The binder covers a surface of bacterial propanediol dehydratase formed by a long loop near the end of the target chain, the helix that follows it, and a nearby loop and strand. Leucine, isoleucine, proline and valine side chains lie there among charged residues.

Target sequence: MYVEQERPTVKIFFHEGPRSAALLRQIGFGLEEEGIPYEAVADSSEDEACGLAWNAARASQMEVGIGIDAGTVALHYAKLDRDRPLLKTAAASDSEEIRVIGTNAGRLVKKLPLKITESIVDKVVK

Starting minibinder, 65 residues: QNVPQRMTKEEFLAYLRKGKKLYEEDLKNGNYDHADMPLTLLWSAYVQRYGEISKEDFEKILLSL

Modelled complex:
Amino acid sequence: MYVEQERPTVKIFFHEGPRSAALLRQIGFGLEEEGIPYEAVADSSEDEACGLAWNAARASQMEVGIGIDAGTVALHYAKLDRDRPLLKTAAASDSEEIRVIGTNAGRLVKKLPLKITESIVDKVVK
Amino acid sequence: QNVPQRMTKEEFLAYLRKGKKLYEEDLKNGNYDHADMPLTLLWSAYVQRYGEISKEDFEKILLSL
Repeated sequence: MYVEQERPTVKIFFHEGPRSAALLRQIGFGLEEEGIPYEAVADSSEDEACGLAWNAARASQMEVGIGIDAGTVALHYAKLDRDRPLLKTAAASDSEEIRVIGTNAGRLVKKLPLKITESIVDKVVK
Repeated sequence: QNVPQRMTKEEFLAYLRKGKKLYEEDLKNGNYDHADMPLTLLWSAYVQRYGEISKEDFEKILLSL
């Protein structure tokens, strides 16, 4: 049986919306900075970024996924519980914070230490 | 921006200890895959402040706090 195999990429599953192009551009810059290939797919199978990210991580041979809904960007890893993504940030966040999601997706693939920002420190403390 | 380097030593130790509690809670509850989340975030902050250390060696430091 022949099966066409997808190349290993980080997957980004997103709801189309007014922020989509800008969000994908900044996330892409972060992933490109880390040298990690990625593929963005418009997807409506889940209502929220967390579920989209989880599905993206499970579809990724690199086991890393990003989900985008109208209000949230989530970074997920295939081995985590669906409802507990690695990172979340508001879709309205500064472009640098959005870019860091892409950077950290790439670093997660490479098993490198993540970039720690103030919002990430707050997540652990709270 | 290097938030971990800007924290005082006391603030950073408090941060590590709070994260250790989350890590130990996951381990206690059998959530071994999820325990990787606090461990990875704390390790990353430690490296950013103090320089490179393996995740395994960092875990030993964390558990000793």

Initially, the binder's second helix lies along the target loop from Leu112 to Ile116 and reaches the segment from Lys79 to Leu86. Its first helix meets target Val121, Val124 and Val125. All structures and changes in binding described here are computed, and none has been checked by experiment. Each step is compared with the baseline, the best design up to that point.

## Step 1: D26S/S44D

D26S/S44D gives a far poorer predicted binder and is discarded. In the baseline, binder Asp26 forms a salt bridge with target Arg84, while Ser44 nestles against target Pro113, Leu114 and Ile116 and hydrogen-bonds to the Leu114 backbone. The variant cannot be placed reliably. Removing the salt bridge or burying a carboxylate among nonpolar groups could each be responsible.

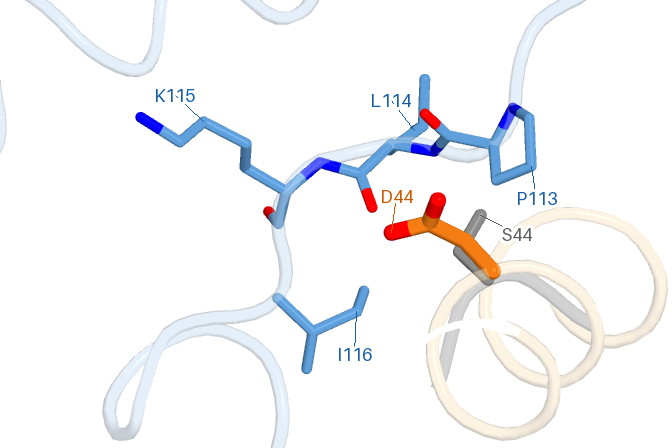
S44D, overlaid on the earlier pose near target Pro113, Leu114 and Ile116, with the old side chain gray, the new one orange and target residues blue. Here and below, any dashes link polar atoms that lie close in one sampled model; the discussion ignores those that don't recur across predictions.

## Step 2: W43L

W43L is computed to be unfavorable, so the baseline stands. Trp43, in the binder's second helix, rests on target Leu112 and Pro113, whereas leucine makes no persistent contact. Binder Gln48 gains a hydrogen bond to the target Leu114 backbone, but this apparently cannot replace the broad surface of the indole ring.

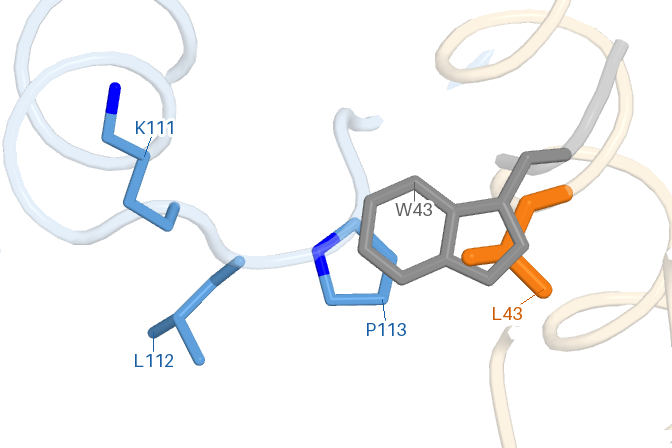
W43L beside target Lys111, Leu112 and Pro113.

## Step 3: D33L/A45F/Q48I

The D33L/A45F/Q48I variant is a much poorer predicted binder and is set aside. Beforehand, binder Asp33 touches target Lys79, and Ala45 and Gln48 both touch target Ile116, with Gln48 also hydrogen-bonding to its backbone. Afterward, no dependable binding mode emerges. Crowding by phenylalanine and loss of the glutamine amide are plausible causes, but the three second-helix mutations are not separated.

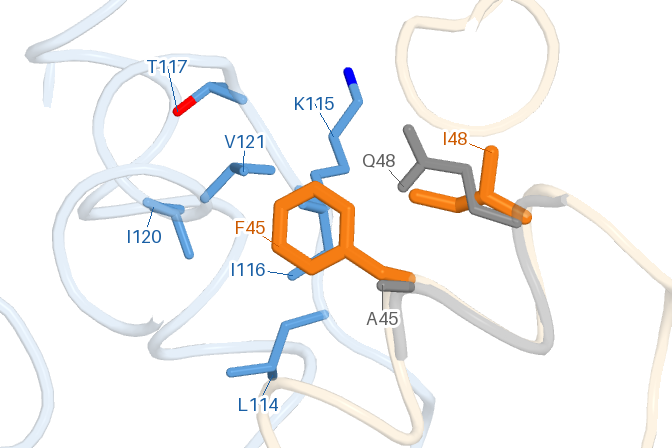
Q48I and A45F, overlaid on the earlier pose near target Leu114, Ile116 and Val121.

## Step 4: S44T

S44T alone is computed to be strongly unfavorable and is not kept. Binder Ser44 fits against target Pro113, Leu114 and Ile116, but with threonine the modeled complex becomes uncertain. Threonine retains a hydroxyl and adds only a methyl group, which suggests that there is little spare room where this helix approaches the target backbone.

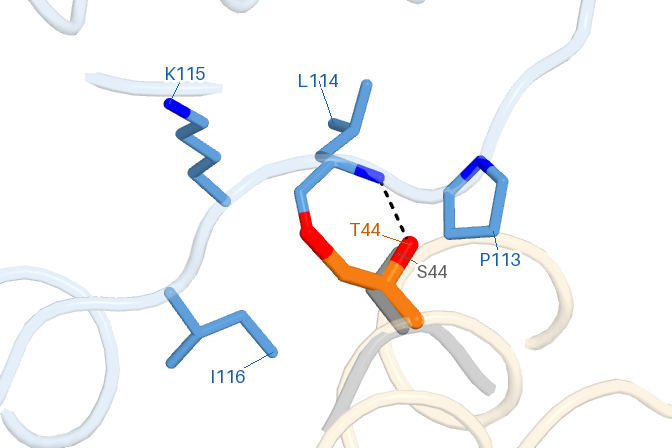
S44T beside the target loop from Pro113 to Ile116.

## Step 5: L22V

L22V yields a better predicted binder and becomes the baseline. Leu22, in the binder's first helix, has no lasting target contact, while valine grazes target Val124 and Val125. Binder Tyr15 gains a hydrogen bond to the target Val121 backbone and Leu42 meets target Val124, although Ala45 leaves target Ile116. The smaller side chain may help indirectly, letting the binder settle against the target helix.

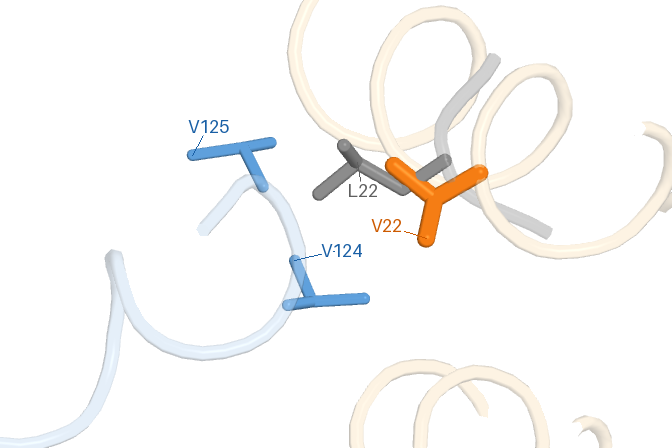
L22V near target Val124 and Val125.

## Step 6: Y15K/S44M/V47M

Y15K/S44M/V47M is computed to be highly unfavorable, leaving the baseline unchanged. The mutations replace binder Tyr15, which lies against target Val121 and Val124, together with Ser44 and Val47, which both touch target Pro113. No trustworthy arrangement is found for the variant. Methionine fits the idea of crowding at position 44, though exchanging an aromatic ring for a charged lysine may also contribute.

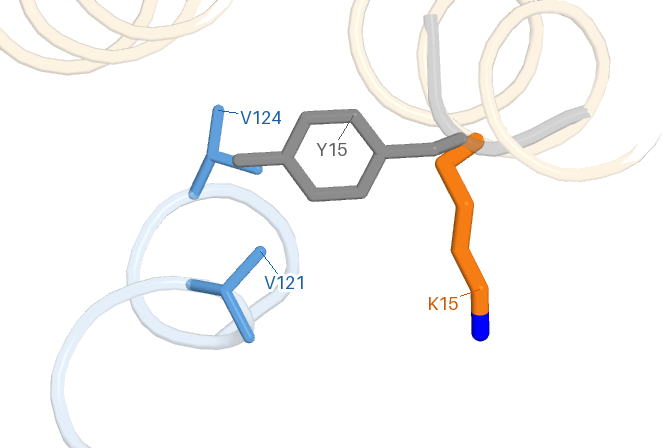
Y15K, overlaid on the earlier pose beside target Val121 and Val124.

## Step 7: P4F/L13I/D26E

With P4F/L13I/D26E, the design is a better predicted binder, and all three mutations are carried forward. In the binder's N-terminal loop, Pro4 touches only target Ile116, whereas phenylalanine spans Ile116 and Val121. Glu26 preserves the salt bridge to target Arg84, and position 13 stays off the interface.

The added nonpolar coverage is a possible explanation, but it is not isolated. The improvement comes despite the loss of hydrogen bonds from binder His34 and Asp36 to target Arg84 and Tyr77, respectively, and of contact between binder Leu41 and target Leu86.

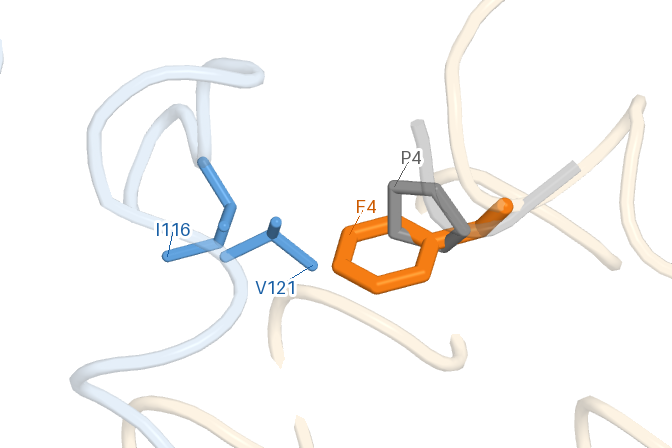
P4F beside target Ile116 and Val121.

## Step 8: K18R/E26K/L41I

K18R/E26K/L41I makes a poorer predicted binder and is dropped. Reversing the charge at binder position 26 removes the salt bridge with target Arg84 and may introduce repulsion. Arg18 only brushes target Val125, where lysine rested, while Ile41 maintains contact with target Val124. Binder Tyr15 also parts from Val124, and His34 trades its Arg84 contact for a hydrogen bond to the target Lys79 backbone. The charge reversal is a likely contributor, though untested alone.

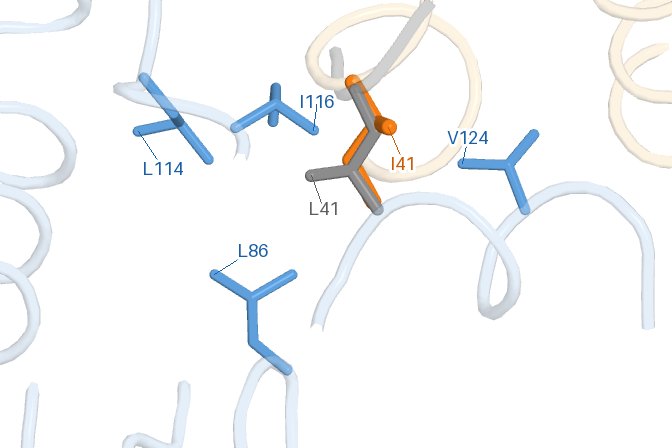
L41I among target Leu86, Leu114, Ile116 and Val124.

## Step 9: S44Y/Q48I

The S44Y/Q48I pair is computed to be very unfavorable and is rejected. The binder adopts a different pose, without the hydrogen bonds from Ser44 and Gln48 to the backbones of target Leu114 and Ile116. Tyr44 instead bonds to the backbones of target Arg107 and Leu112, and Ile48 lies against target Leu86, Leu87 and Leu114. Tyrosine probably cannot fit the space serine occupies, so its new contacts may simply reflect displacement.

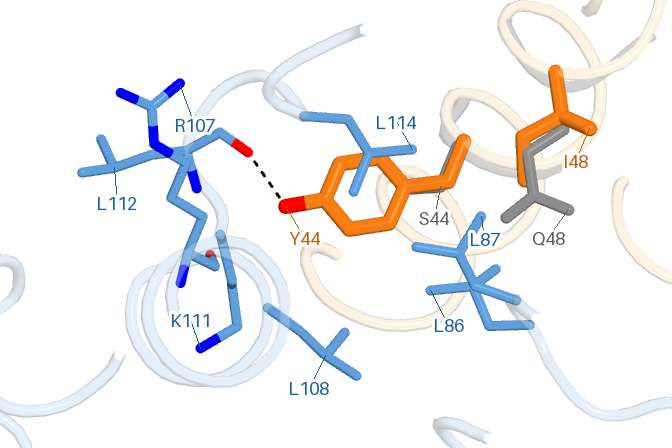
S44Y and Q48I near target Leu86, Leu87, Arg107, Leu112 and Leu114, with the old binder overlaid on the new pose.

## Step 10: L42F

L42F produces a far poorer predicted binder, and leucine is retained. Leu42, in the binder's second helix, sits against target Val124, but the larger phenylalanine scarcely touches it. Binder His34 also loses contact with target Arg84. The ring may disturb how the helices sit, although these modest contact changes do not explain so large an effect.

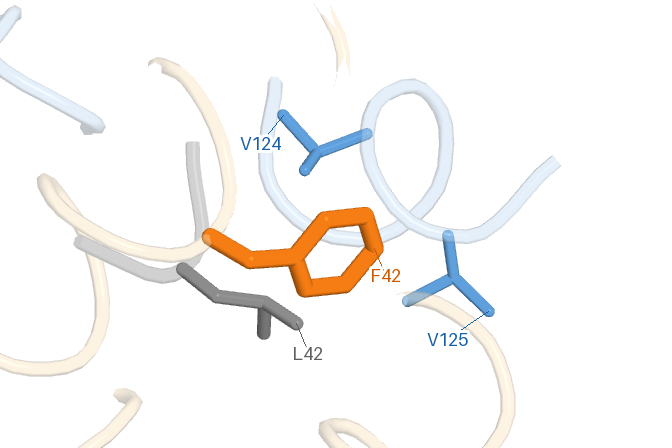
L42F near target Val124 and Val125.

## Step 11: P38V/Q48M

P38V/Q48M is computed to be favorable and joins the baseline. Binder Met48 gives up glutamine's hydrogen bond to the target Ile116 backbone but lies along both Lys115 and Ile116. Neither residue at position 38 consistently touches the target. Nearby, binder Met37 gains contact with target Leu108, and Leu41 with target Ile116. Removing proline may relax the second helix, and flexible methionine may suit the loop's contours, but neither can be credited separately.

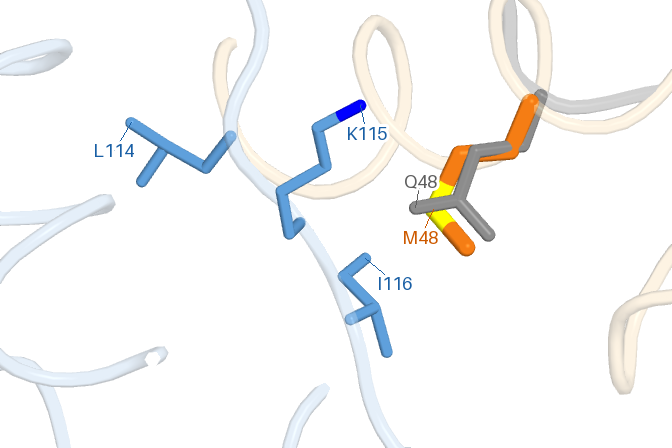
Q48M alongside target Leu114, Lys115 and Ile116.

## Step 12: D33Y

D33Y is computed to be roughly neutral and is not adopted. Aspartate and tyrosine at this binder position both touch target Lys79. Since losing the negative charge and adding a ring makes little difference, the contact does not appear to depend on charge pairing.

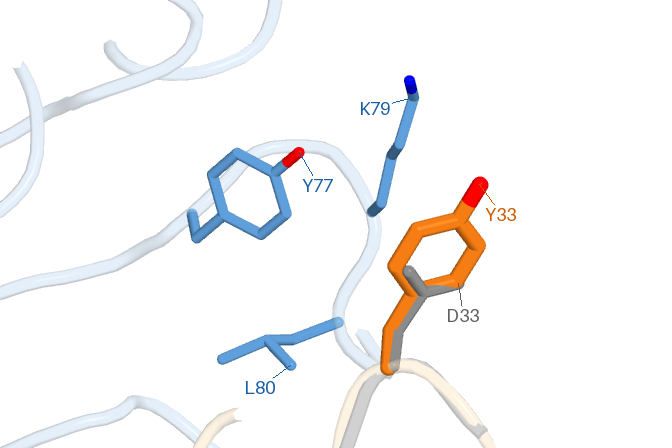
D33Y near target Tyr77, Lys79 and Leu80.

## Step 13: R6L/Y15L/G19A

The R6L/Y15L/G19A design is a poorer predicted binder, so the baseline holds. Leu6 loses the salt bridge that binder Arg6 makes with target Glu118. Binder Tyr15 covers target Val121, Val124 and Val125 and hydrogen-bonds to the Val121 backbone, whereas leucine reaches only Val125. Alanine at position 19 shifts a glancing contact from Val125 to Val124, and binder Val3 leaves Val121. The losses at positions 6 and 15 could both matter.

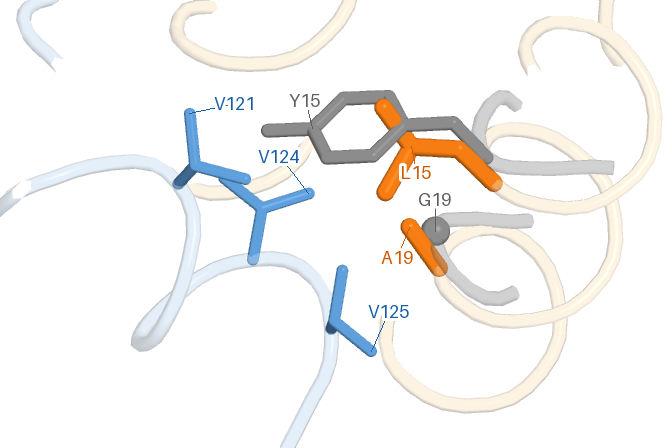
Y15L and G19A facing target Val121, Val124 and Val125.

## Step 14: T40S

T40S leaves predicted binding essentially unchanged, and the baseline keeps threonine. Binder Thr40 touches target Leu114, while serine, lacking the methyl group, has no regular partner. Binder Met37 picks up contact with target Tyr77. Either that compensates or the original contact contributes little.

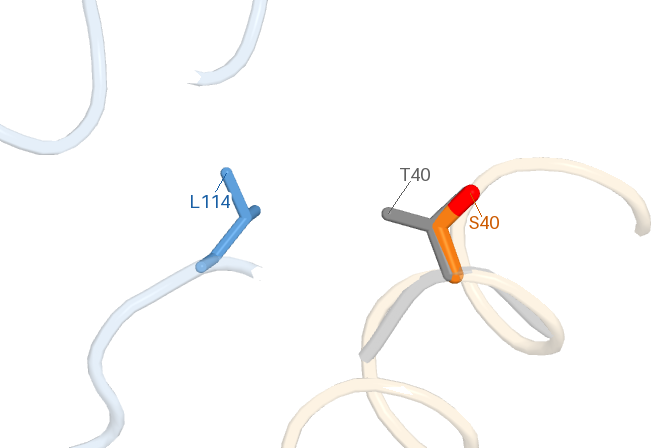
T40S beside target Leu114.

## Step 15: F4Y/H34N

Together, F4Y/H34N is computed to be strongly unfavorable and is not retained. Binder His34 rests against target Leu80, Asp81 and Arg84 and hydrogen-bonds to the Asp81 backbone, but asparagine merely skims Leu80, Asp81 and Lys123. Binder Tyr4 keeps contact with target Ile116 but loses Val121, as do Val3 and Tyr15. New contacts from binder Leu41 to target Leu86, Asp122 and Lys123 apparently do not offset these losses, which could stem from either mutation.

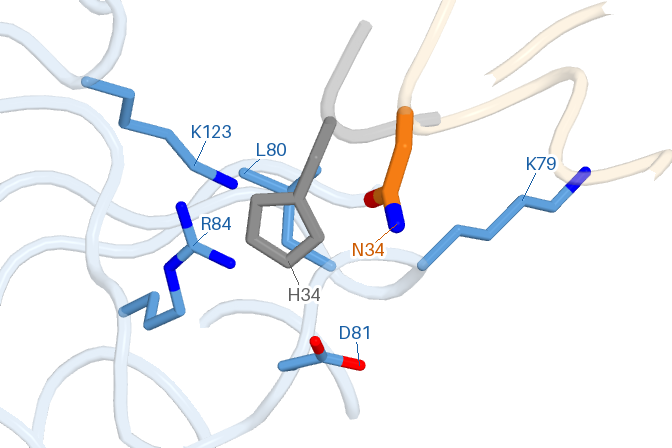
H34N among target Leu80, Asp81, Arg84 and Lys123.

## Step 16: R6T/D33Q/L41E

R6T/D33Q/L41E results in a much poorer predicted binder and is discarded. In the baseline, binder Arg6 pairs with target Glu118, Asp33 touches target Lys79, and Leu41 lies against target Ile116 and Val124. The variant has no well-defined placement. A carboxylate in that nonpolar patch would probably be costly, and removing the arginine may add to the penalty.

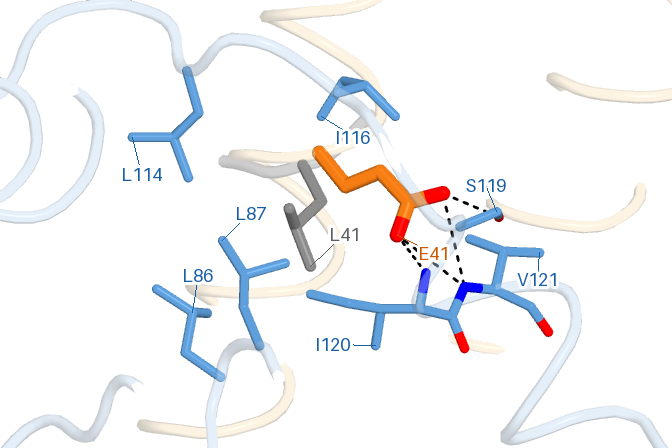
L41E, overlaid on the earlier pose near target Leu86, Leu114, Ile116 and Val121.

## The resulting design and its interface

The best design is the one from step 11, carrying P4F/L13I/L22V/D26E/P38V/Q48M. It is a far better predicted binder than the starting design, and its interface is modeled with confidence.

Final sequence: QNVFQRMTKEEFIAYLRKGKKVYEEELKNGNYDHADMVLTLLWSAYVMRYGEISKEDFEKILLSL

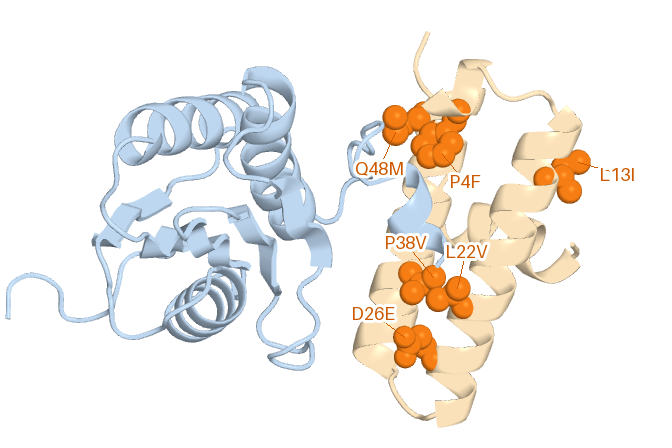
The final complex, with the target pale blue, the binder pale orange and side chains that differ from the start shown as orange spheres.

Along the target loop from Leu112 to Ile116, the predictions favor a small serine at binder position 44, bonded to the Leu114 backbone and flanked by nonpolar side chains: the broad Trp43, with Leu41, Val47 and Met48. Against the valines of the target helix, they favor Val22 over leucine and Leu42 over phenylalanine. Aromatic Phe4 and Tyr15 also cover this patch, although their support comes from combined mutations.

With the same caveat, the predictions favor polar partners around the nonpolar center: an acidic residue at binder position 26 for target Arg84, Arg6 for target Glu118, and His34 for the target Asp81 backbone. Binder positions 33 and 40 appear more permissive, accepting tyrosine and serine, respectively. The clearest changes to avoid are enlarging Ser44, trimming Trp43 to leucine and placing phenylalanine at position 42. Charges at positions 15 and 41, or a positive charge facing target Arg84, also appear unfavorable for predicted binding.